Q: How does a small helical protein grip a surface of aromatic and aliphatic side chains that also carries charged groups? The target is an SRPBCC domain-containing protein from Sphingorhabdus, and the binder has 68 residues.

Target: MKISTEVLITASLSKVWGALVDFPRYRSWHPLVEIEGTAKEGADVEYYYRSNSEAPSGMSMTARITKLEPVREMVLEFGVRGFANIEERYLLLREGTHVRLVHSANLKGLLPFIGARLFRKRLIEKFQLPIDRLSHHLASKKQLPRSARKS

Starting binder: SLRELRDLIGFLSFMMFMMMDLFKEEEEEDDGDGEEEEERRAMRLYLILMSAVLPPVIRAYERARERQ

Folding the sequences together gives this model.
């Protein structure tokens, strides 16, 4: 079962990528999760769910970064293969003067599959919200690409 | 393995919490819309299913940890 959302961002590829891998700063734009760990291929990171209350719930799960191609793609895997698993993907594509950020998930296993089939619209909304917030966040911090302030 | 059981517990718990949060606004707007009511019923049934799965996994984890 696949879910996919996308957004066009007026920012450089390196700026969008920098925000995606800067896990400590996720709370400045990401409404649903925080990530603790290092953005390295093969690394385990901890995903913390943010409810609207900001209260630390202790609700976390381990994800593994299974692919990290700089300025292009990051893939995270949650759950246990062969039983219940989600593969979350961020892909950056240059489209003219914009960056297209594709945020997708591949849901495997009976429970994730049933959930995605029953609540697809709500899940798409939850996947769309973070990348819309990222687009807005980067637009409000608009600068010339890279080191434009100092070059 | 112990790690896989821990990862599964975290994953299932996270999913349950996310699913409950998906319908938070529905509780405020419970006005009798037929499609929304069917969706809430489906969500409750799904959460019951997940609630049935999670305790056996937790018990398996606890038993495996005790053997450490």
């Amino acid at each position: 079962m696949k879910i996919s959302t996308e957004v066009l961002i007026t920012a450089s590829l390196s700026k969008v990528w920098g925000a995606l891998v800067d896990f400590p700063r996720y709370r400045s734009w990401h409404p649903l999760v925080e990530i603790e760990g290092t953005a390295k291929e093969g690394a385990d990171v901890e995903y913390y769910y943010r409810s609207n209350s900001e209260a630390p719930s202790g609700m976390s799960m381990t994800a593994r970064i299974t692919k990290l191609e700089p300025v292009r793609e990051m893939v995270l895997e949650f759950g246990v293969r062969g039983f219940a698993n989600i593969e979350e993907r961020y892909l950056l594509l240059r489209e003219g003067t914009h960056v297209r950020l594709v945020h997708s998930a591949n849901l495997k296993g009976l429970l994730p599959f049933i959930g995605a089939r029953l609540f697809r619209k709500r899940l798409i909304e939850k996947f769309q919200l973070p990348i819309d917030r990222l687009s807005h966040h980067l637009a409000s911090k608009k600068q010339l690409p890279r080191s434009a302030r100092k070059s | 393995s112990l790690r896989e059981l821990r990862d599964l517990i975290g994953f299932l718990s996270f999913m349950m919490f996310m699913m409950m949060d998906l319908f938070k606004e529905e509780e405020e707007e419970d006005d009798g819309d037929g499609e929304e009511e069917e969706e809430r019923r489906a969500m409750r049934l799904y959460l019951i299913l997940m609630s049935a799965v999670l305790p056996p996994v937790i018990r398996a984890y606890e038993r495996a940890r005790e053997r450490q």

A: It has to cover the nonpolar patches while leaving polar groups access to water or a partner, and this binder brings two helices to the job. All structures and binding outcomes here are computed, and none is supported by experiment.

Q: What does Phe14→Met do in the binder's first helix?

A: Predicted binding is essentially unchanged, so the baseline, the best design so far, stays. Methionine keeps the ring's contacts with target Tyr49, Met59, Ser60 and Met61, and losing Tyr47 and Tyr48 seems to cost little.

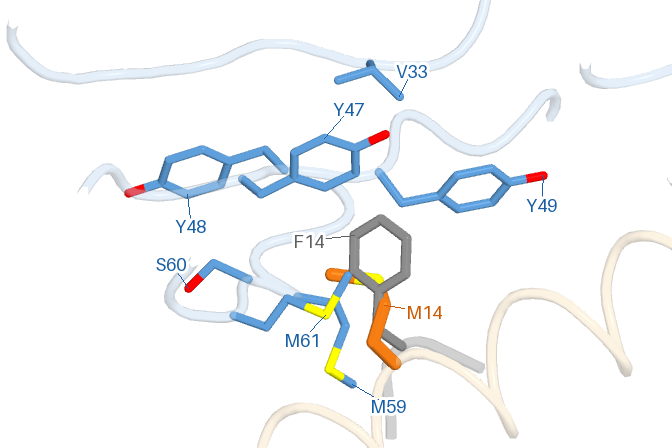
Phe14→Met, with the old side chain gray, the new one orange, and target residues including Tyr47, Tyr49 and Met61 blue. Only one of the repeated predictions is pictured each time, with dashes for its possible hydrogen bonds; the text follows the consensus of the predictions, so the two can differ.

Q: And Phe11→Val, a turn earlier?

A: It brings a large predicted gain and becomes the baseline. Valine still meets target Gly79, Ala84 and Ile86, exchanging Phe78 and Pro112 for Met61. Binder Asp7 and Met15 also gain contacts, suggesting that the smaller side chain lets the helix settle better.

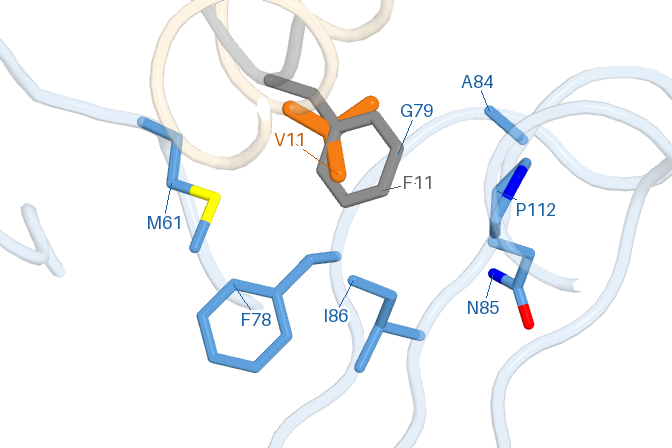
Phe11→Val among target Met61, Phe78, Ala84 and Ile86.

Q: What about Asp21→Ser?

A: The modelled interaction gets much weaker. Aspartate hydrogen-bonds to target Tyr49, Ser51 and Ser53. Serine may be too short to do so in this baseline, but the variant has no reliable placement to inspect.

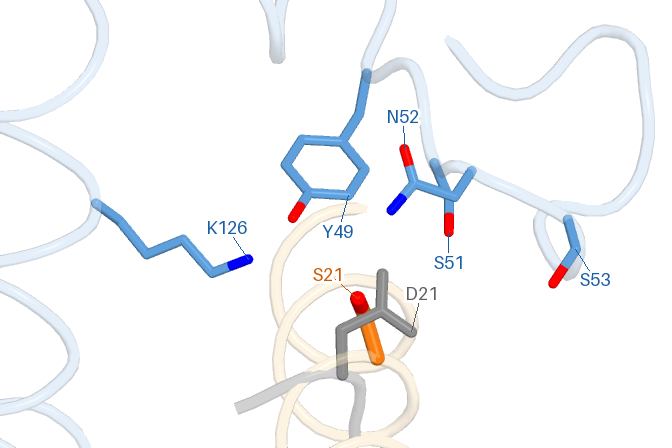
Asp21→Ser beside target Tyr49, Ser51 and Ser53.

Q: How does Glu25→Asp/Glu26→Asp fare?

A: Predicted binding is reduced. Position 25 loses its salt bridge to target Lys126, while position 26 keeps its bridge to Arg122. Shorter reach is a plausible cause, though neither substitution is isolated here.

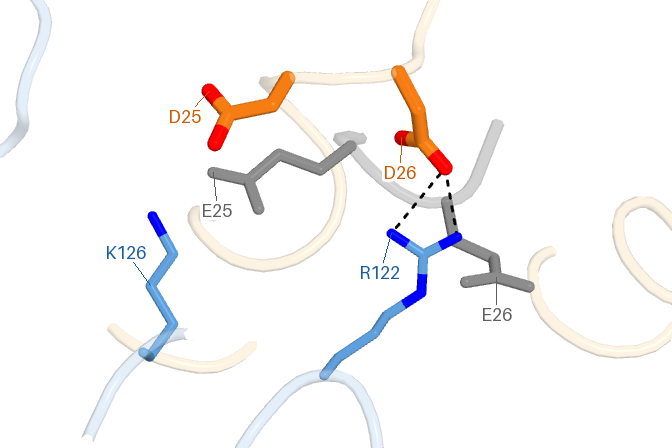
Glu25→Asp/Glu26→Asp with target Arg122 and Lys126.

Q: What comes of Glu4→Phe, near the binder's amino terminus?

A: A large predicted loss. The ring keeps glutamate's contact with target Val80 and adds Phe83, but binder Val11, Phe17 and Asp21 lose contacts. The added bulk may shift the helix.

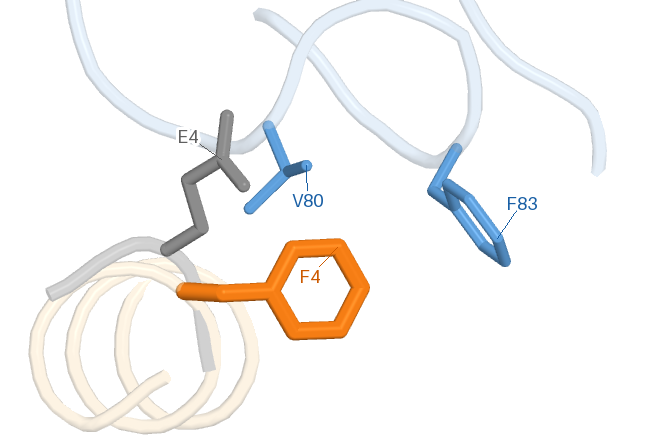
Glu4→Phe next to target Val80 and Phe83.

Q: And Glu26→Tyr/Met50→Asp, with a substitution in each helix?

A: The pair is predicted to destabilize the complex greatly, leaving its geometry uncertain. Tyrosine cannot replace the salt bridge to target Arg122, and aspartate puts a charge where methionine lies against target Leu111. Either could be responsible.

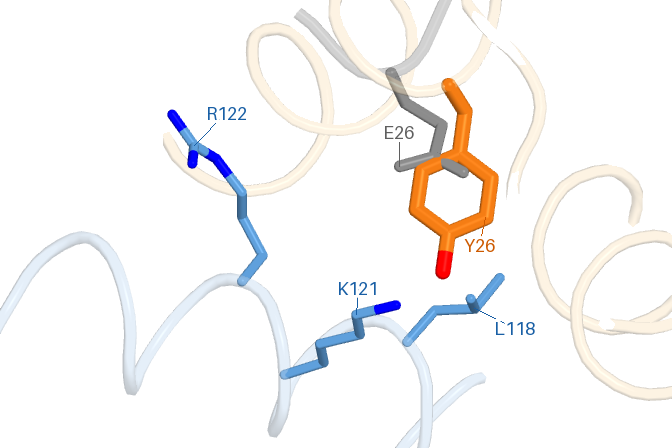
Glu26→Tyr near target Leu118, Lys121 and Arg122.

Q: What happens with Arg6→Tyr/Leu8→Gln?

A: Predicted binding is sharply reduced, and no dependable arrangement emerges. In the baseline, Arg6 only grazes target Thr62, and Leu8 brushes Val80, Phe83 and Ala84. Such light contacts do not explain the result.

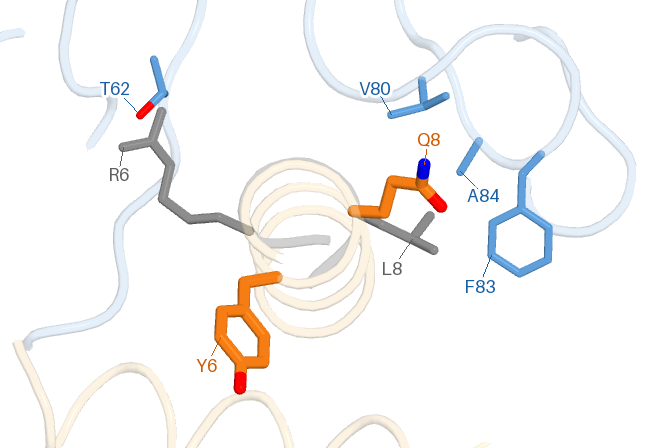
Arg6→Tyr/Leu8→Gln with target Thr62, Val80, Phe83 and Ala84.

Q: Does Phe17→Tyr change anything?

A: The modelled interaction stays about level, and Phe17 is retained. Both rings rest on target Ala55, Pro56 and Met59, although tyrosine loses Glu54. The hydroxyl appears to add nothing useful.

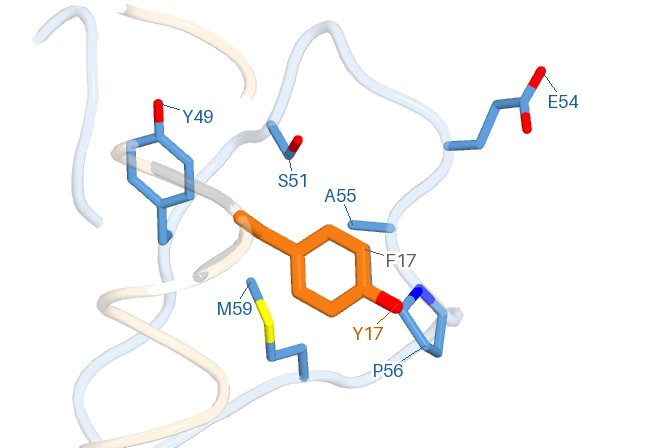
Phe17→Tyr beside target Ala55, Pro56 and Met59.

Q: What about Met19→Phe?

A: Predicted binding is improved, and this variant becomes the baseline. Phenylalanine keeps target Gly115 and Phe119 but gives up Leu123, while binder Met15 gains target Leu111 and binder Phe23 gains Phe119. A rigid ring may help organize this nonpolar cluster.

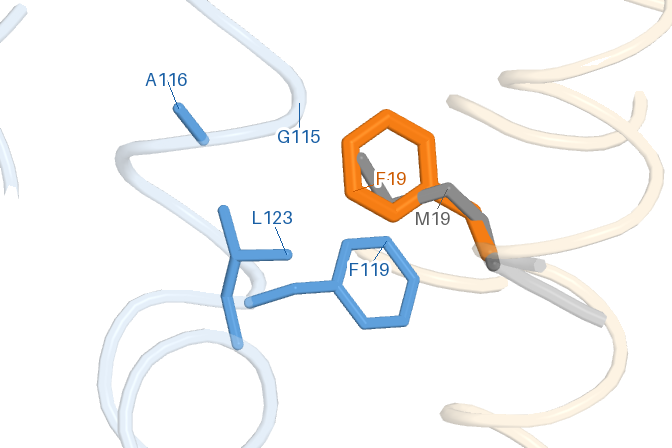
Met19→Phe among target Gly115, Phe119 and Leu123.

Q: And Asp7→Asn?

A: There is no appreciable predicted change, so Asp7 stays. Both side chains lie against target Gly79, a contact that apparently needs no charge.

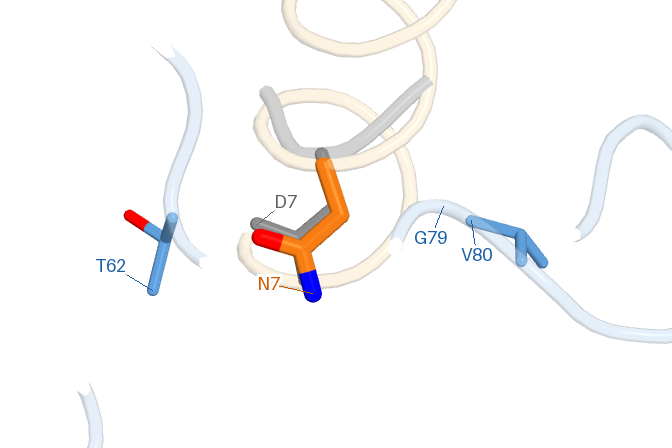
Asp7→Asn near target Thr62, Gly79 and Val80.

Q: How does Met15→Phe/Glu26→Asn compare?

A: The modelled interaction gets weaker. Position 15 keeps target Leu111 and Pro112 and trades Ile86 for Ala84 and Leu107. Neutral Asn26 only skims target Arg122, so that salt bridge is gone. The effects of added bulk and lost charge cannot be separated.

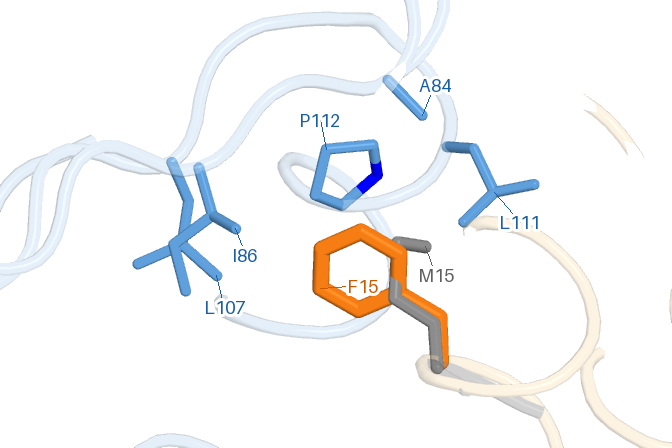
Met15→Phe among target Ile86, Leu107, Leu111 and Pro112.

Q: What does Asp7→Asn/Gly10→Met do?

A: It gives a large predicted loss. Met10 presses on target Met61, which glycine hardly reaches, while Asn7 loosens from target Gly79 and binder Val11 loses Ala84 and Ile86. Since Asp7→Asn alone is neutral, methionine is the likely cause, perhaps propping the helix away from the target's strands.

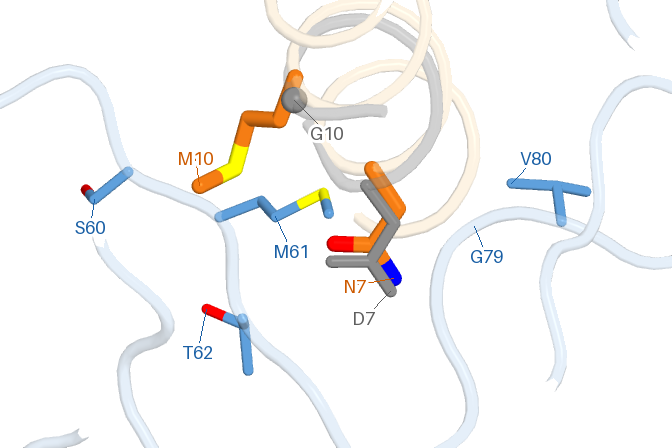
Asp7→Asn/Gly10→Met with target Ser60, Met61 and Gly79.

Q: And Leu22→Gln/Glu25→Asp?

A: Predicted binding falls steeply, and the binder's position becomes uncertain. Leu22 normally nestles among target Phe119, Arg122, Leu123 and Lys126, while Glu25 pairs with that lysine. A polar amide and a shorter acid could each disturb this patch.

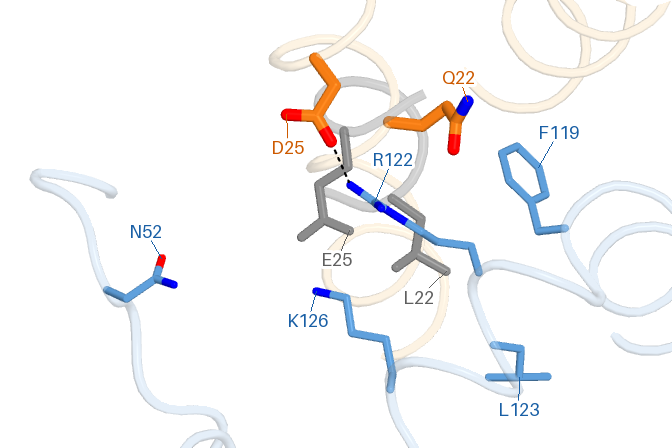
Leu22→Gln/Glu25→Asp beside target Phe119, Arg122, Leu123 and Lys126.

Q: What happens when Phe14→Met/Asp21→Ser are combined?

A: The pair is predicted to stabilize the complex and is carried into the baseline. Met14 keeps target Tyr49 and Met61, loses Tyr47, and adds Met59 and Ser60. Ser21 gives up the hydrogen bond to target Tyr49 and touches Ser51 instead.

On earlier baselines, the first substitution alone is neutral and the second a large predicted loss. They may accommodate each other around Tyr49, but binder Phe19 is also present now and could contribute.

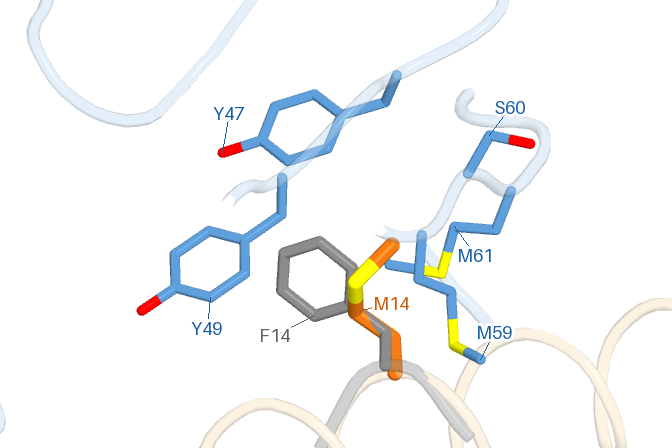
Phe14→Met with target Tyr47, Tyr49, Met59, Ser60 and Met61.

Q: What about Met18→Gln?

A: Predicted binding is reduced. Methionine contacts target Tyr49 and Leu123, whereas glutamine makes only glancing contact with Tyr49 and Lys126. Their lengths are similar, so the position probably favors nonpolar character.

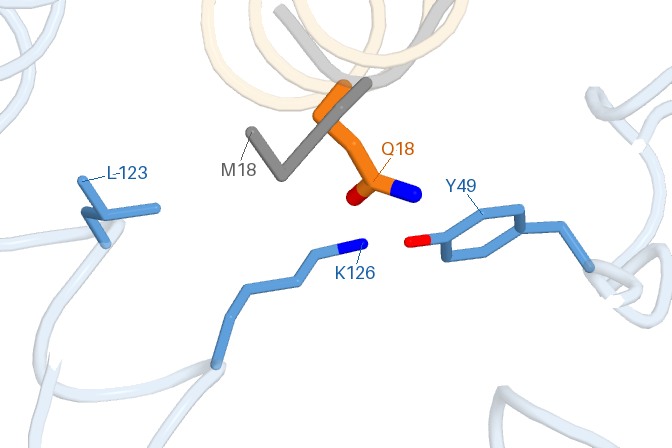
Met18→Gln near target Tyr49, Leu123 and Lys126.

Q: And Leu8→Gln on its own?

A: The modelled interaction gets far weaker, with no trustworthy bound structure. This substitution is thus damaging without Arg6→Tyr. Leucine's faint contacts with target Val80, Phe83 and Ala84 do not explain why, though it might support the binder's own fold.

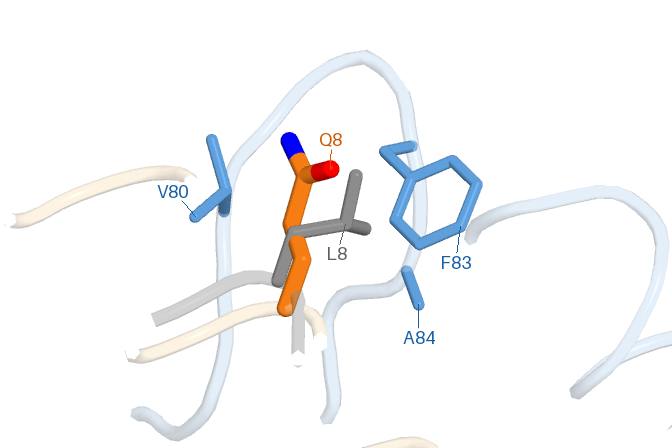
Leu8→Gln beside target Val80, Phe83 and Ala84.

Q: How does Glu25→Asp fare alone?

A: It produces a large predicted loss. The salt bridge to target Lys126 disappears, and a new one between binder Glu39 and target Arg122 does not compensate. Because the charge is conserved, glutamate's extra methylene probably supplies necessary reach.

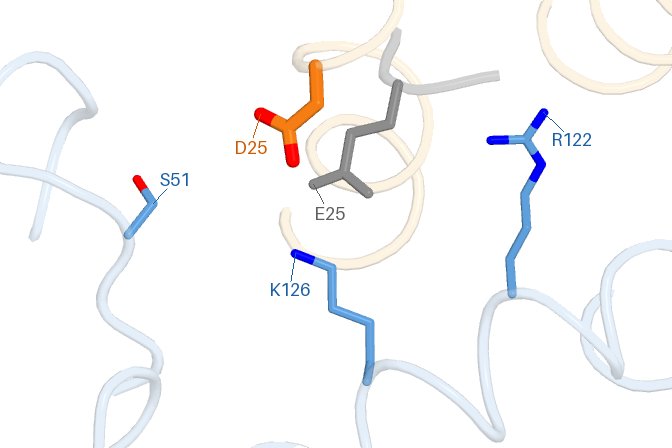
Glu25→Asp with target Ser51, Arg122 and Lys126.

Q: What does the charge reversal Glu4→Arg do?

A: Predicted binding is about the same, and Glu4 remains. Either residue touches target Val80. Set against the phenylalanine variant, this suggests that a flexible, polar side chain matters more here than the sign of its charge.

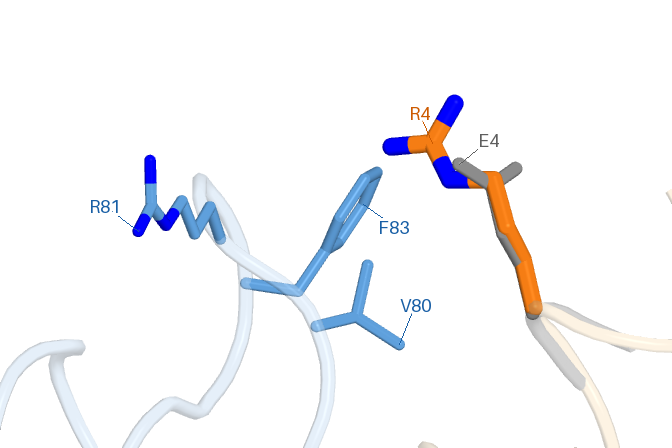
Glu4→Arg near target Val80, Arg81 and Phe83.

Q: And Met14→Leu?

A: The modelled interaction holds steady, so the baseline keeps Met14. Leucine retains target Tyr49 and Met61 without Met59 or Ser60. Phenylalanine and methionine reach those same two residues, which may be this position's main task.

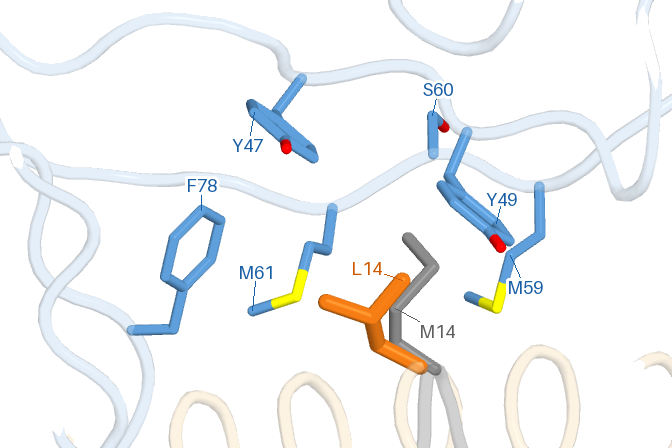
Met14→Leu among target Tyr49, Met59, Ser60 and Met61.

Q: Which design is best overall?

A: The one carrying Phe11→Val/Phe14→Met/Met19→Phe/Asp21→Ser. Its predicted binding is greatly improved over the start, and its interface is modelled with confidence.

Final binder: SLRELRDLIGVLSMMMFMFMSLFKEEEEEDDGDGEEEEERRAMRLYLILMSAVLPPVIRAYERARERQ

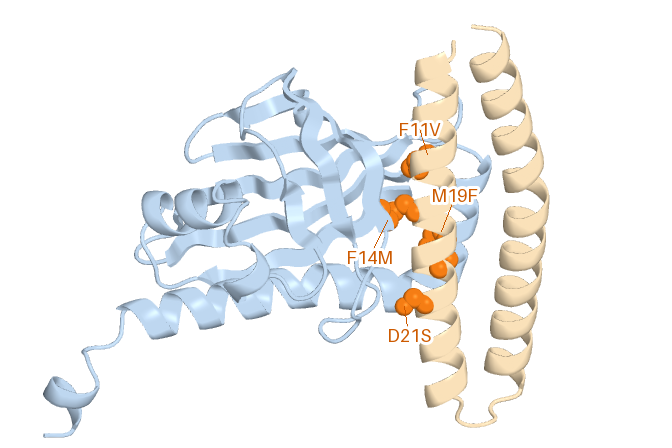
The final complex, with the target pale blue, the binder pale orange, and side chains that differ from the start as orange spheres.

Q: What does this target want from a binder?

A: The predictions favor a nonpolar face on the first helix, sized to fit. Against the target's strands, that means tiny Gly10, compact Val11, methionine or leucine at 14, and an aromatic ring at 17. Binder Met15 and Met18 span strand and helix, while Phe19 and Leu22 cover the area around target Phe119. The second helix, which these variants scarcely test, surrounds target Leu111, with binder Tyr46 hydrogen-bonding to its backbone.

At the edge, the predictions favor glutamate at binder position 25 to reach target Lys126, and probably an acid at 26 for Arg122. Ser21 is favored only alongside Met14 and Phe19. They argue against bulk at binder positions 10 and 11, phenylalanine at 4, glutamine at 8 or 18, and a shortened acid at 25.